A glutamine sits in a helix beside a surface made mostly of strands, offering both its backbone and its side chain for hydrogen bonds. It belongs to our target, a DUF4354 family protein from the Brucella/Ochrobactrum group, against which we compare variants of an antibody Fv. All structures and outcomes here are computed predictions, untested by experiment.

Target: MYKKYFIATFVAFSSLAMAQASYAETASTNDLMIIATPKTQSATSSGYKVFFSQTFDIGVANTGATDINLDKVCFIALGDKGKTFNADTIDQKLTSGLLKSGESVKGFAAFAGSDKSIYDVRIVKASESCK

Starting design: VH: EVQLVQSGAEVKKPGASVKVSCKASGYTLTDYNMHWVRQAPGQGLEWIGYINPYVDFTTYRRKFQGRVTMTADTSTSTVYMELSSLRSEDTAVYYCAREIAEGIYDTLEYWGQGTLVTVSS VL: DVQVTQSPSSLSASVGDRVTITCRSSQSVIRASGKYTFSWYLHKPGKAPQLLIYEASTRLSGVPDRFSGSGSGTDFTLTISSLQPEDFATYYCQQLVLDGDTFGQGTKVEIK

The predicted pose of the binder on its target:
């Protein structure tokens, strides 16, 4: 079965922003365009377990017609074969307030996994299922 | 009971290398990241980087990339920091420090006594 | 890169005084748990630094309750409610993320 892919370009004031849209099954929850640029890699031990982390610079644009409440949005990093990674540390600009139609916000987020596969992730998507 | 004991003071000439040791006791070396922090005379604390001894992973502050190498010897519970191409501004007290238990981006709970490295002609 | 600006660079105080030290981070950083990645250290000449406060407001076990941390977003404060003779030292804040220099410049607390 062929997955739907869409790429949207958003424009902030004096610039064009190239965005890689997350592959999604429902259009209304994916009005956020997210650009994720990998930055720092880390590894931390906690007892007998190691956690690997990848930090991203995140740009988020509201390309939809309605305002989006970031309080209810969380970010998920997408790996190969459907593997997902939850955010561990996040810039509060990405997690609070109202993002009006046509507006954008920038911040960073760090995502952690139990192995180094997090280091190969290049896609971050928004979700309304914040657990 | 956790202790970090560092090697003694060193005097080096510009262009040389120095290797500082940090022997850990009271815990298993591979359970925590080990950081290195320095303080030059009259200056504040400056983070250098860390090593994860379990997987031999290292991260260095950009300023030190290419001049610093951190290694671990689990058989002796010892971490090493080697700084090459020394300059006079590398004169400092160098500390090893272990992360507090749990989490990513943890705080530095246990510190070694410090090692004075003096770089002079 | 995260930058942390600490103020004041020094202050003079008497035993019993309330001392306030502030740090401002270039970024507001928070854990998924809602805890800030921000810590405070005490450092005396000839001794190793000592951790006082982590997660912005959590005192390390054994740290006297006259030390308290507060703040949110980008602005954080260490308060010493009644300065004691052993509290004359240099204090550092630290933002616990990313590469680059994460320590504040330090605040030297001197006897008046």
């Amino acid at each position: 079965m062929y997955k739907k892919y869409f790429i949207a370009t958003f424009v902030a004031f004096s610039s064009l922003a190239m965005a890689q849209a997350s592959y999604a099954e429902t259009a209304s929850t994916n009005d956020l365009m997210i650009i994720a640029t990998p930055k720092t890699q880390s590894a931390t031990s906690s007892g007998y377990k190691v956690f690997f982390s990848q930090t991203f610079d995140i740009g988020v644009a509201n390309t939809g017609a309605t305002d989006i409440n970031l309080d209810k949005v969380c970010f998920i990093a997408l790996g190969d074969k459907g593997k997902t990674f939850n955010a561990d540390t996040i810039d509060q600009k990405l997690t609070s307030g109202l993002l009006k139609s046509g507006e954008s916000v920038k911040g960073f987020a760090a995502f952690a996994g139990s192995d180094k596969s997090i280091y190969d992730v290049r896609i971050v998507k928004a979700s309304e299922s914040c657990k | 009971e956790v202790q970090l004991v560092q090697s003694g003071a060193e005097v080096k000439k510009p262009g040389a290398s120095v290797k500082v040791s940090c022997k850990a006791s009271g815990y298993t070396l591979t359970d925590y990241n080990m950081h290195w922090v320095r303080q030059a005379p009259g200056q504040g604390l400056e983070w250098i980087g860390y090593i994860n001894p379990y997987v031999d992973f290292t991260t260095y502050r950009r300023k030190f990339q290419g001049r610093v190498t951190m290694t671990a010897d689990t058989s002796t519970s010892t971490v090493y920091m080697e700084l090459s191409s020394l300059r006079s501004e590398d004169t400092a007290v160098y500390y090893c420090a272990r992360e507090i238990a749990e989490g990513i981006y943890d705080t530095l709970e246990y510190w070694g006594q410090g090692t004075l490295v003096t770089v002079s002609s | 890169d995260v930058q942390v600006t600490q103020s004041p660079s020094s202050l003079s105080a008497s035993v019993g005084d309330r001392v306030t030290i502030t740090c401002r981070s270039s970024q507001s950083v928070i854990r998924a748990s809602g805890k800030y990645t921000f810590s405070w250290y005490l450092h005396k000449p000839g001794k190793a630094p000592q951790l006082l406060i982590y997660e912005a407001s959590t005192r390390l076990s054994g740290v006297p309750d006259r030390f308290s941390g507060s703040g949110s977003g980008t602005d954080f404060t260490l308060t010493i409610s009644s300065l004691q003779p052993e509290d004359f030292a240099t204090y550092y804040c630290q933002q616990l993320v990313l590469d680059g220099d994460t320590f504040g410049q330090g605040t030297k607390v001197e006897i008046k």

Numbering runs sequentially along each chain, not by an antibody scheme. Binder residues carry VH or VL, and all others are the target's. At the start, the first two VH loops cover the target's Q41 to G47 stretch, while CDR-L1 runs from D88 to that glutamine, Q92. Each trial builds on the best design so far, and its changes carry forward only if it ranks higher.

## Trial 1: A glycine and a serine

Problem: Is predicted binding preserved, improved, or reduced following VH G103V and VL S28L?

Solution: Reduced. Beforehand, VH G103 only grazes target T44, while VL S28 hydrogen-bonds to Q92 through both backbone and side chain. Leucine cannot make the side-chain bond, but the variant has no reliable pose, so either change could be responsible.

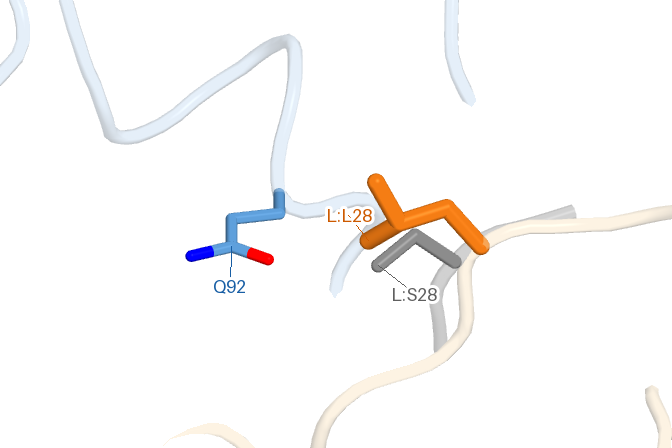
VL S28L beside target Q92, with the old side chain gray, the new one orange and the target's residues blue. Here and below, any dashes link polar atoms that lie close in one sampled model; the text counts only contacts that most of the models share.

## Trial 2: Two polar groups

Problem: Do VH N33L and VH Y50F compromise binding relative to the best design so far?

Solution: Yes, they are predicted to compromise it. Both original side chains hydrogen-bond to the backbone of target A43, and neither replacement can. That loss is a plausible cause, though the new complex is too uncertain to inspect.

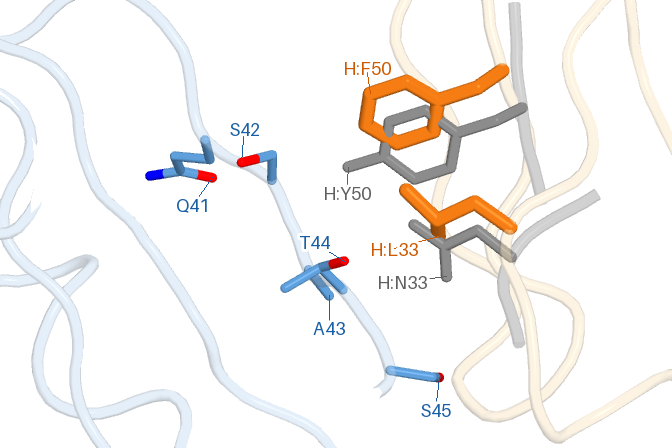
VH Y50F and VH N33L beside target Q41 through S45.

## Trial 3: A hydroxyl and a charge

Problem: With VH F57Y and VL I30R, does the binder become less sticky toward the target?

Solution: Yes, less sticky in the prediction. VH F57 rests against target Q41, S42, A43 and Y119, and VL I30 against I90 and Q92. Both changes add polarity at packing sites, but without a trustworthy pose the cause stays open.

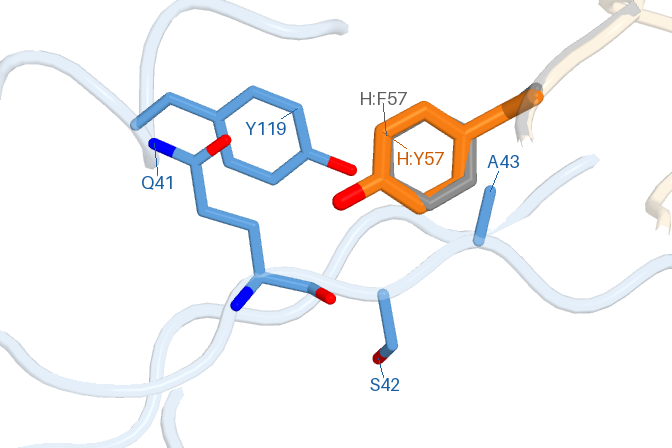
VH F57Y, laid onto the earlier design's pose, with target Q41, S42, A43 and Y119.

## Trial 4: Neighbours in CDR-L1

Problem: Is the variant with VL V29I and VL I30K going to bind the target worse?

Solution: No, it is expected to bind about equally. VL I29 still meets target F108. VL K30 keeps the backbone bond to I90 and the contact with Q92, though it no longer packs against I90. Backbone pairing may explain the tolerance. Neither change is kept from this trial.

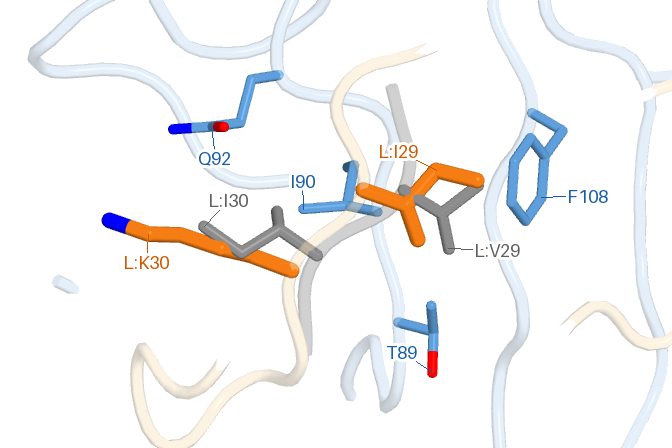
VL I30K and VL V29I with target T89, I90, Q92 and F108.

## Trial 5: Smaller side chains

Problem: Do VH Y54T and VL I30G preserve, improve, or reduce predicted binding?

Solution: They reduce it. VH Y54 originally leans on target V50, and VL I30 on I90 and Q92. The variant cannot be placed confidently, but trimming both probably removes packing, and glycine may loosen CDR-L1.

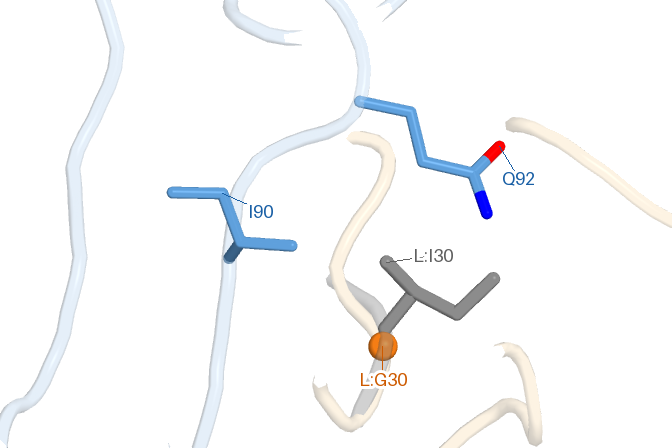
VL I30G with target I90 and Q92.

## Trial 6: Around the glutamine

Problem: Does pairing VL S28L with VL Y36P compromise binding?

Solution: Yes, computed binding suffers. Both original residues hydrogen-bond to target Q92, and VL Y36 also packs against it. The replacements lack hydroxyls, and proline could distort the loop, although no dependable structure confirms either explanation.

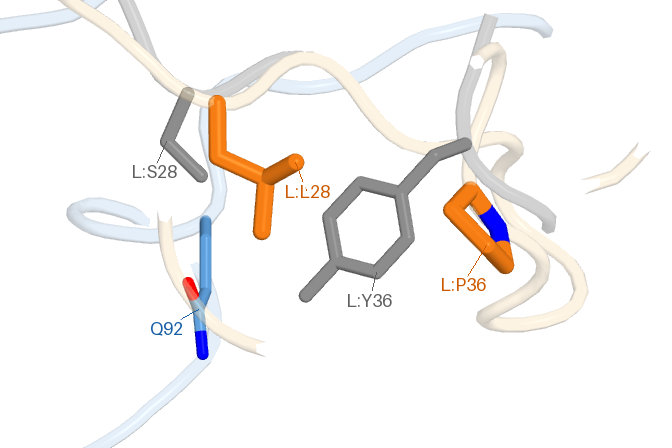
VL S28L and VL Y36P around target Q92.

## Trial 7: Both CDR3 loops

Problem: With VH I100F, VL L98P and VL D101G, does the binder become less sticky?

Solution: No, it is predicted to become far stickier. VL L98 only brushes target T55, whereas the proline settles against T89, F108 and A110. Its compact, rigid ring may suit this largely nonpolar patch. The other two positions make no steady contact before or after, but could shape their loops, so credit cannot be assigned. Elsewhere, VH D31 and VH N33 gain bonds to the target backbone, while some CDR-H2 contacts lapse. All three changes carry forward.

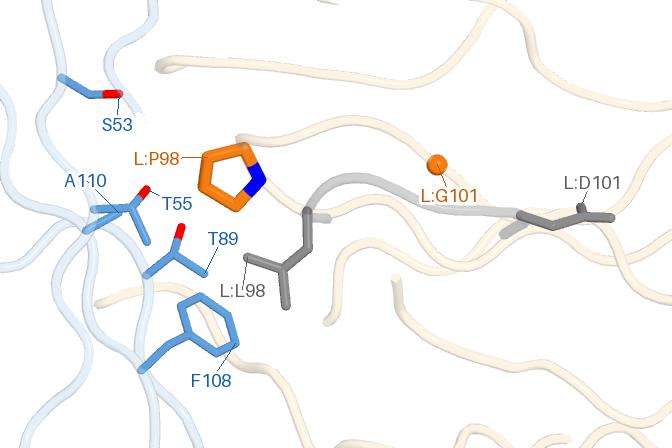
VL L98P and VL D101G, with the old binder laid onto the new pose, beside target S53, T55, T89, F108 and A110.

## Trial 8: Two aspartates and a serine

Problem: Will the variant with VH N52D, VH F57S and VL S28D bind worse?

Solution: Yes, worse as modelled. VH D52 still bonds to target S45, and VL D28 keeps its Q92 contacts. VH S57 gains a bond to A43 but gives up the ring's packing against Q41 and S42. The pose shifts, separating VH D31 from G47 and breaking the bond from VH N33 to A43, which may outweigh the gains.

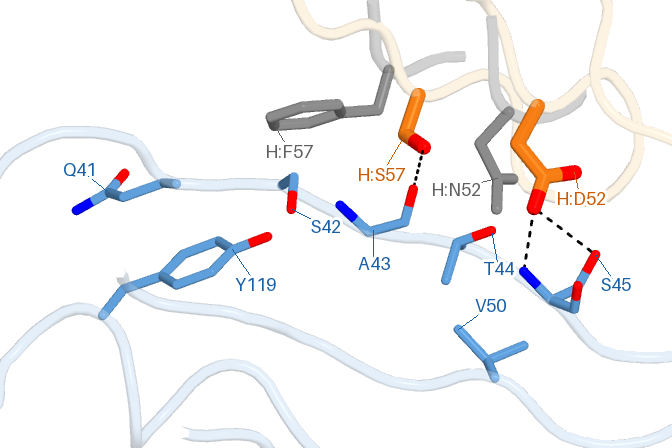
VH N52D and VH F57S with target Q41 through S45, V50 and Y119.

## Trial 9: Two tyrosines

Problem: Is predicted binding preserved, improved, or reduced following VH N33Y and VH F57Y?

Solution: Greatly reduced. VH N33 bonds to the backbone of target A43 and S45, while VH F57 covers Q41 through A43. Tyrosine is probably too bulky to take over the asparagine's job, but no convincing pose emerges, and both changes may contribute.

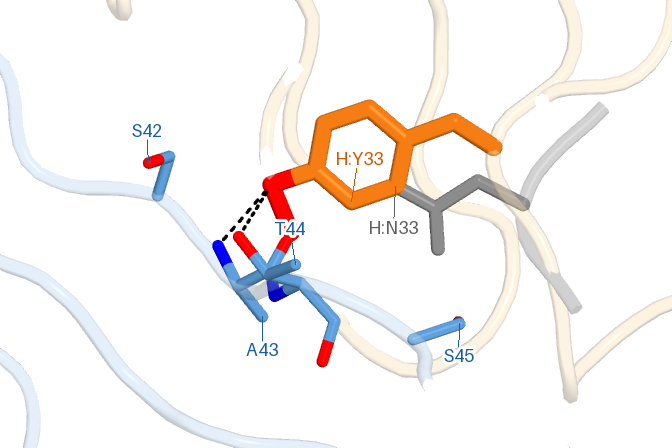
VH N33Y with target S42, A43, T44 and S45.

## Trial 10: Two serines

Problem: Do VH N52S and VH E102S compromise binding relative to the best design so far?

Solution: Yes, in the prediction they do. VH S52 retains the hydrogen bond to target S45 but loses the packing against A43, perhaps because serine is shorter. VH position 102 goes from no steady contact to a faint touch on S46, which explains little.

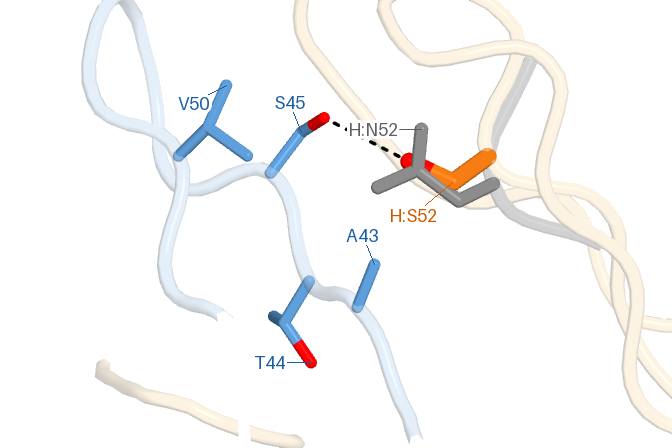
VH N52S with target A43, T44, S45 and V50.

## Trial 11: One carbon off, one on

Problem: With VH A101G and VL V29I, does the binder become less sticky?

Solution: No, the modelled binder becomes stickier. VH A101 merely skims target S45 and S46, while glycine forms a backbone hydrogen bond to S46, possibly helped by its flexibility. VL I29 keeps F108 and also reaches T89, though VL P98 loses A110. Neither change is tested alone, and both carry forward.

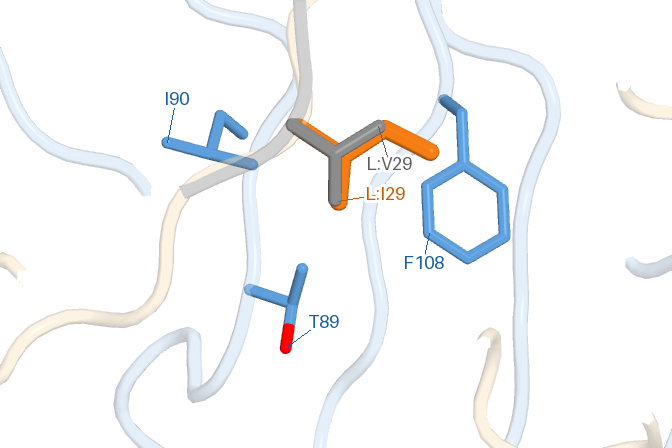
VL V29I with target T89, I90 and F108.

## Trial 12: Two VH aromatics

Problem: Is the variant with VH F57Y and VH Y105N going to bind worse?

Solution: Yes, far worse by prediction. VH Y105 both packs against and hydrogen-bonds to target T89, whereas the shorter asparagine only grazes T44. VH Y57 keeps A43 but trades Q41 and S42 for Y119. Either loss could matter.

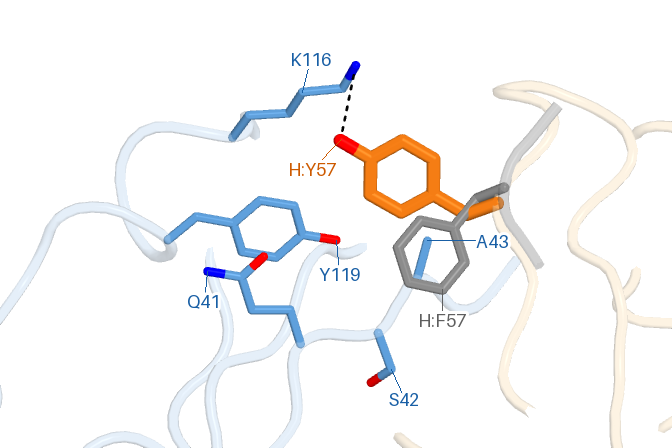
VH F57Y with target Q41, S42, A43, K116 and Y119.

## Trial 13: Two isoleucines

Problem: Do VH I104T and VL I30L preserve, improve, or reduce predicted binding?

Solution: They reduce it. VH I104 nestles among target F51, S53, D88 and A112. Threonine hydrogen-bonds to T44 and D88 but loses S53 and A112, and VH Y105 stops packing against T89. VL L30 keeps the existing contacts, which suggests the new polar bonds do not repay the lost CDR-H3 packing.

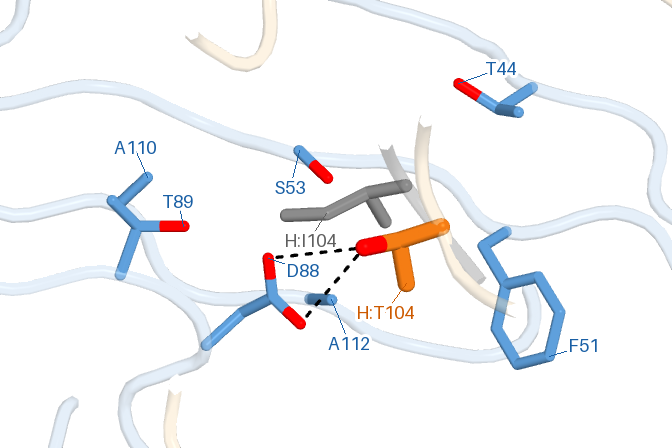
VH I104T with target residues including T44, F51, S53, D88 and A112.

## Trial 14: A leucine and a lysine

Problem: Does combining VH I104L with VL I30K compromise binding?

Solution: Yes, predicted binding falls sharply. VH L104 keeps target F51, S53 and D88 but misses A112, hinting that branching matters here. VL K30 holds the same contacts as isoleucine, yet VL Y36 lets go of Q92. These modest differences do not fully explain so large a drop.

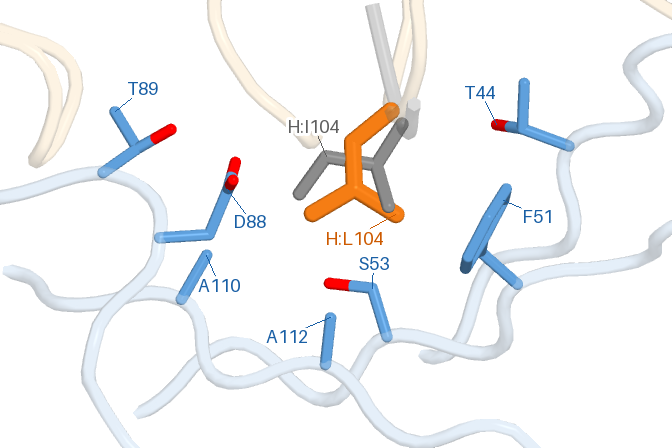
VH I104L with target residues including F51, S53, D88 and A112.

## Trial 15: A ring and a charge

Problem: With VH Y54L and VL R31I, does the binder become less sticky?

Solution: Yes, it is expected to be much less sticky. VL R31 forms a salt bridge with target D88, while uncharged isoleucine hardly reaches D88 or T89. VH L54 still meets V50, so the missing charge pair is the likelier cause, though VH N33 and VH N52 also lose packing.

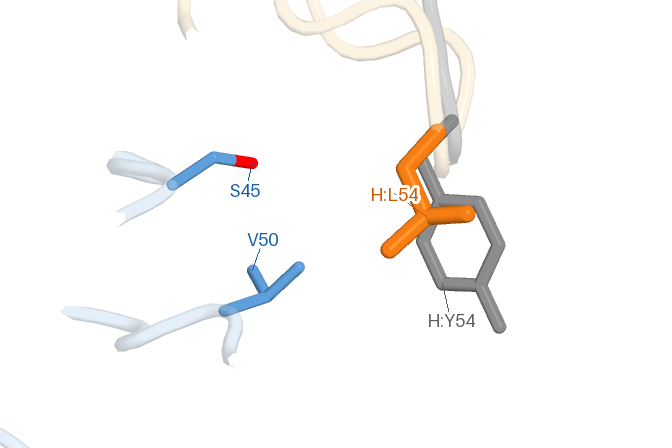
VH Y54L with target S45 and V50.

## Trial 16: Both CDR1 loops

Problem: Will the variant with VH N33L and VL S28Q bind worse?

Solution: Yes, much worse as computed. VH L33 lies against target T44 and S45 but cannot reproduce the asparagine's bonds to the A43 and S45 backbone. Nearby bonds rearrange, with VH Y50 losing its bond to A43 and VH N52 its bond to S45. VL Q28 keeps the backbone bond to Q92 but drops the side-chain one. Both sites seem to prefer short polar residues.

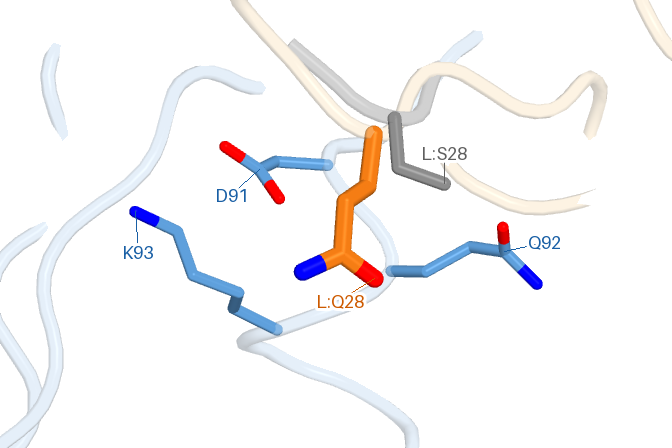
VL S28Q with target D91, Q92 and K93.

## Trial 17: A glutamate and a glutamine

Problem: Is predicted binding preserved, improved, or reduced following VH E99I and VL Q27Y?

Solution: Improved. VL Q27 only brushes target D91 and F108, whereas tyrosine packs against F108, a plausible match of aromatic rings. VH position 99 makes little contact either way, though removing its charge could help. VL V97 also reaches F108 and VL I29 gains I90 and D91, while VL Y36 leaves Q92. Both changes are kept.

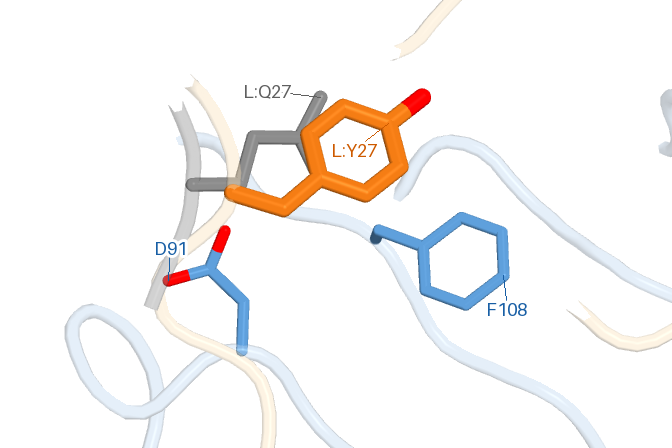
VL Q27Y with target D91 and F108.

## What this target wants

The best design overall comes from trial 17 and is predicted to bind far better than the start. It carries VH E99I, I100F and A101G, plus VL Q27Y, V29I, L98P and D101G.

Final design: VH: EVQLVQSGAEVKKPGASVKVSCKASGYTLTDYNMHWVRQAPGQGLEWIGYINPYVDFTTYRRKFQGRVTMTADTSTSTVYMELSSLRSEDTAVYYCARIFGEGIYDTLEYWGQGTLVTVSS VL: DVQVTQSPSSLSASVGDRVTITCRSSYSIIRASGKYTFSWYLHKPGKAPQLLIYEASTRLSGVPDRFSGSGSGTDFTLTISSLQPEDFATYYCQQLVPDGGTFGQGTKVEIK

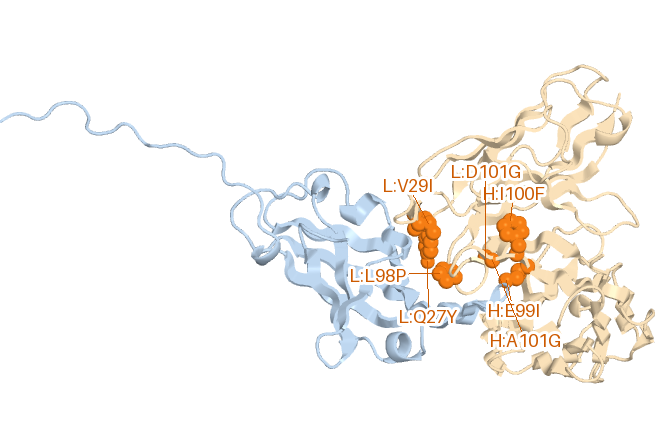
The whole final complex, with the target pale blue, the binder pale orange and side chains that differ from the start as orange spheres.

Along target Q41 to G47, the predictions favor well-placed hydrogen bonds from asparagines at VH 33 and 52, tyrosine at VH 50 and a glycine backbone at VH 101, with VH F57 packing alongside. From D88 to Q92, they favor backbone pairing with CDR-L1, a small polar VL S28, and a positive VL R31 facing D88.

They also favor close nonpolar packing: VH I104 against F51 and A112, VH Y105 on T89, and VL Y27, I29, V97 and P98 around F108.

The predictions argue against bulky or nonpolar replacements for VH N33, replacing VH F57 or VH I104, shrinking VH Y54 or VH Y105, enlarging VL S28, and removing the charge of VL R31. Because every trial combines changes, each of these preferences remains an inference.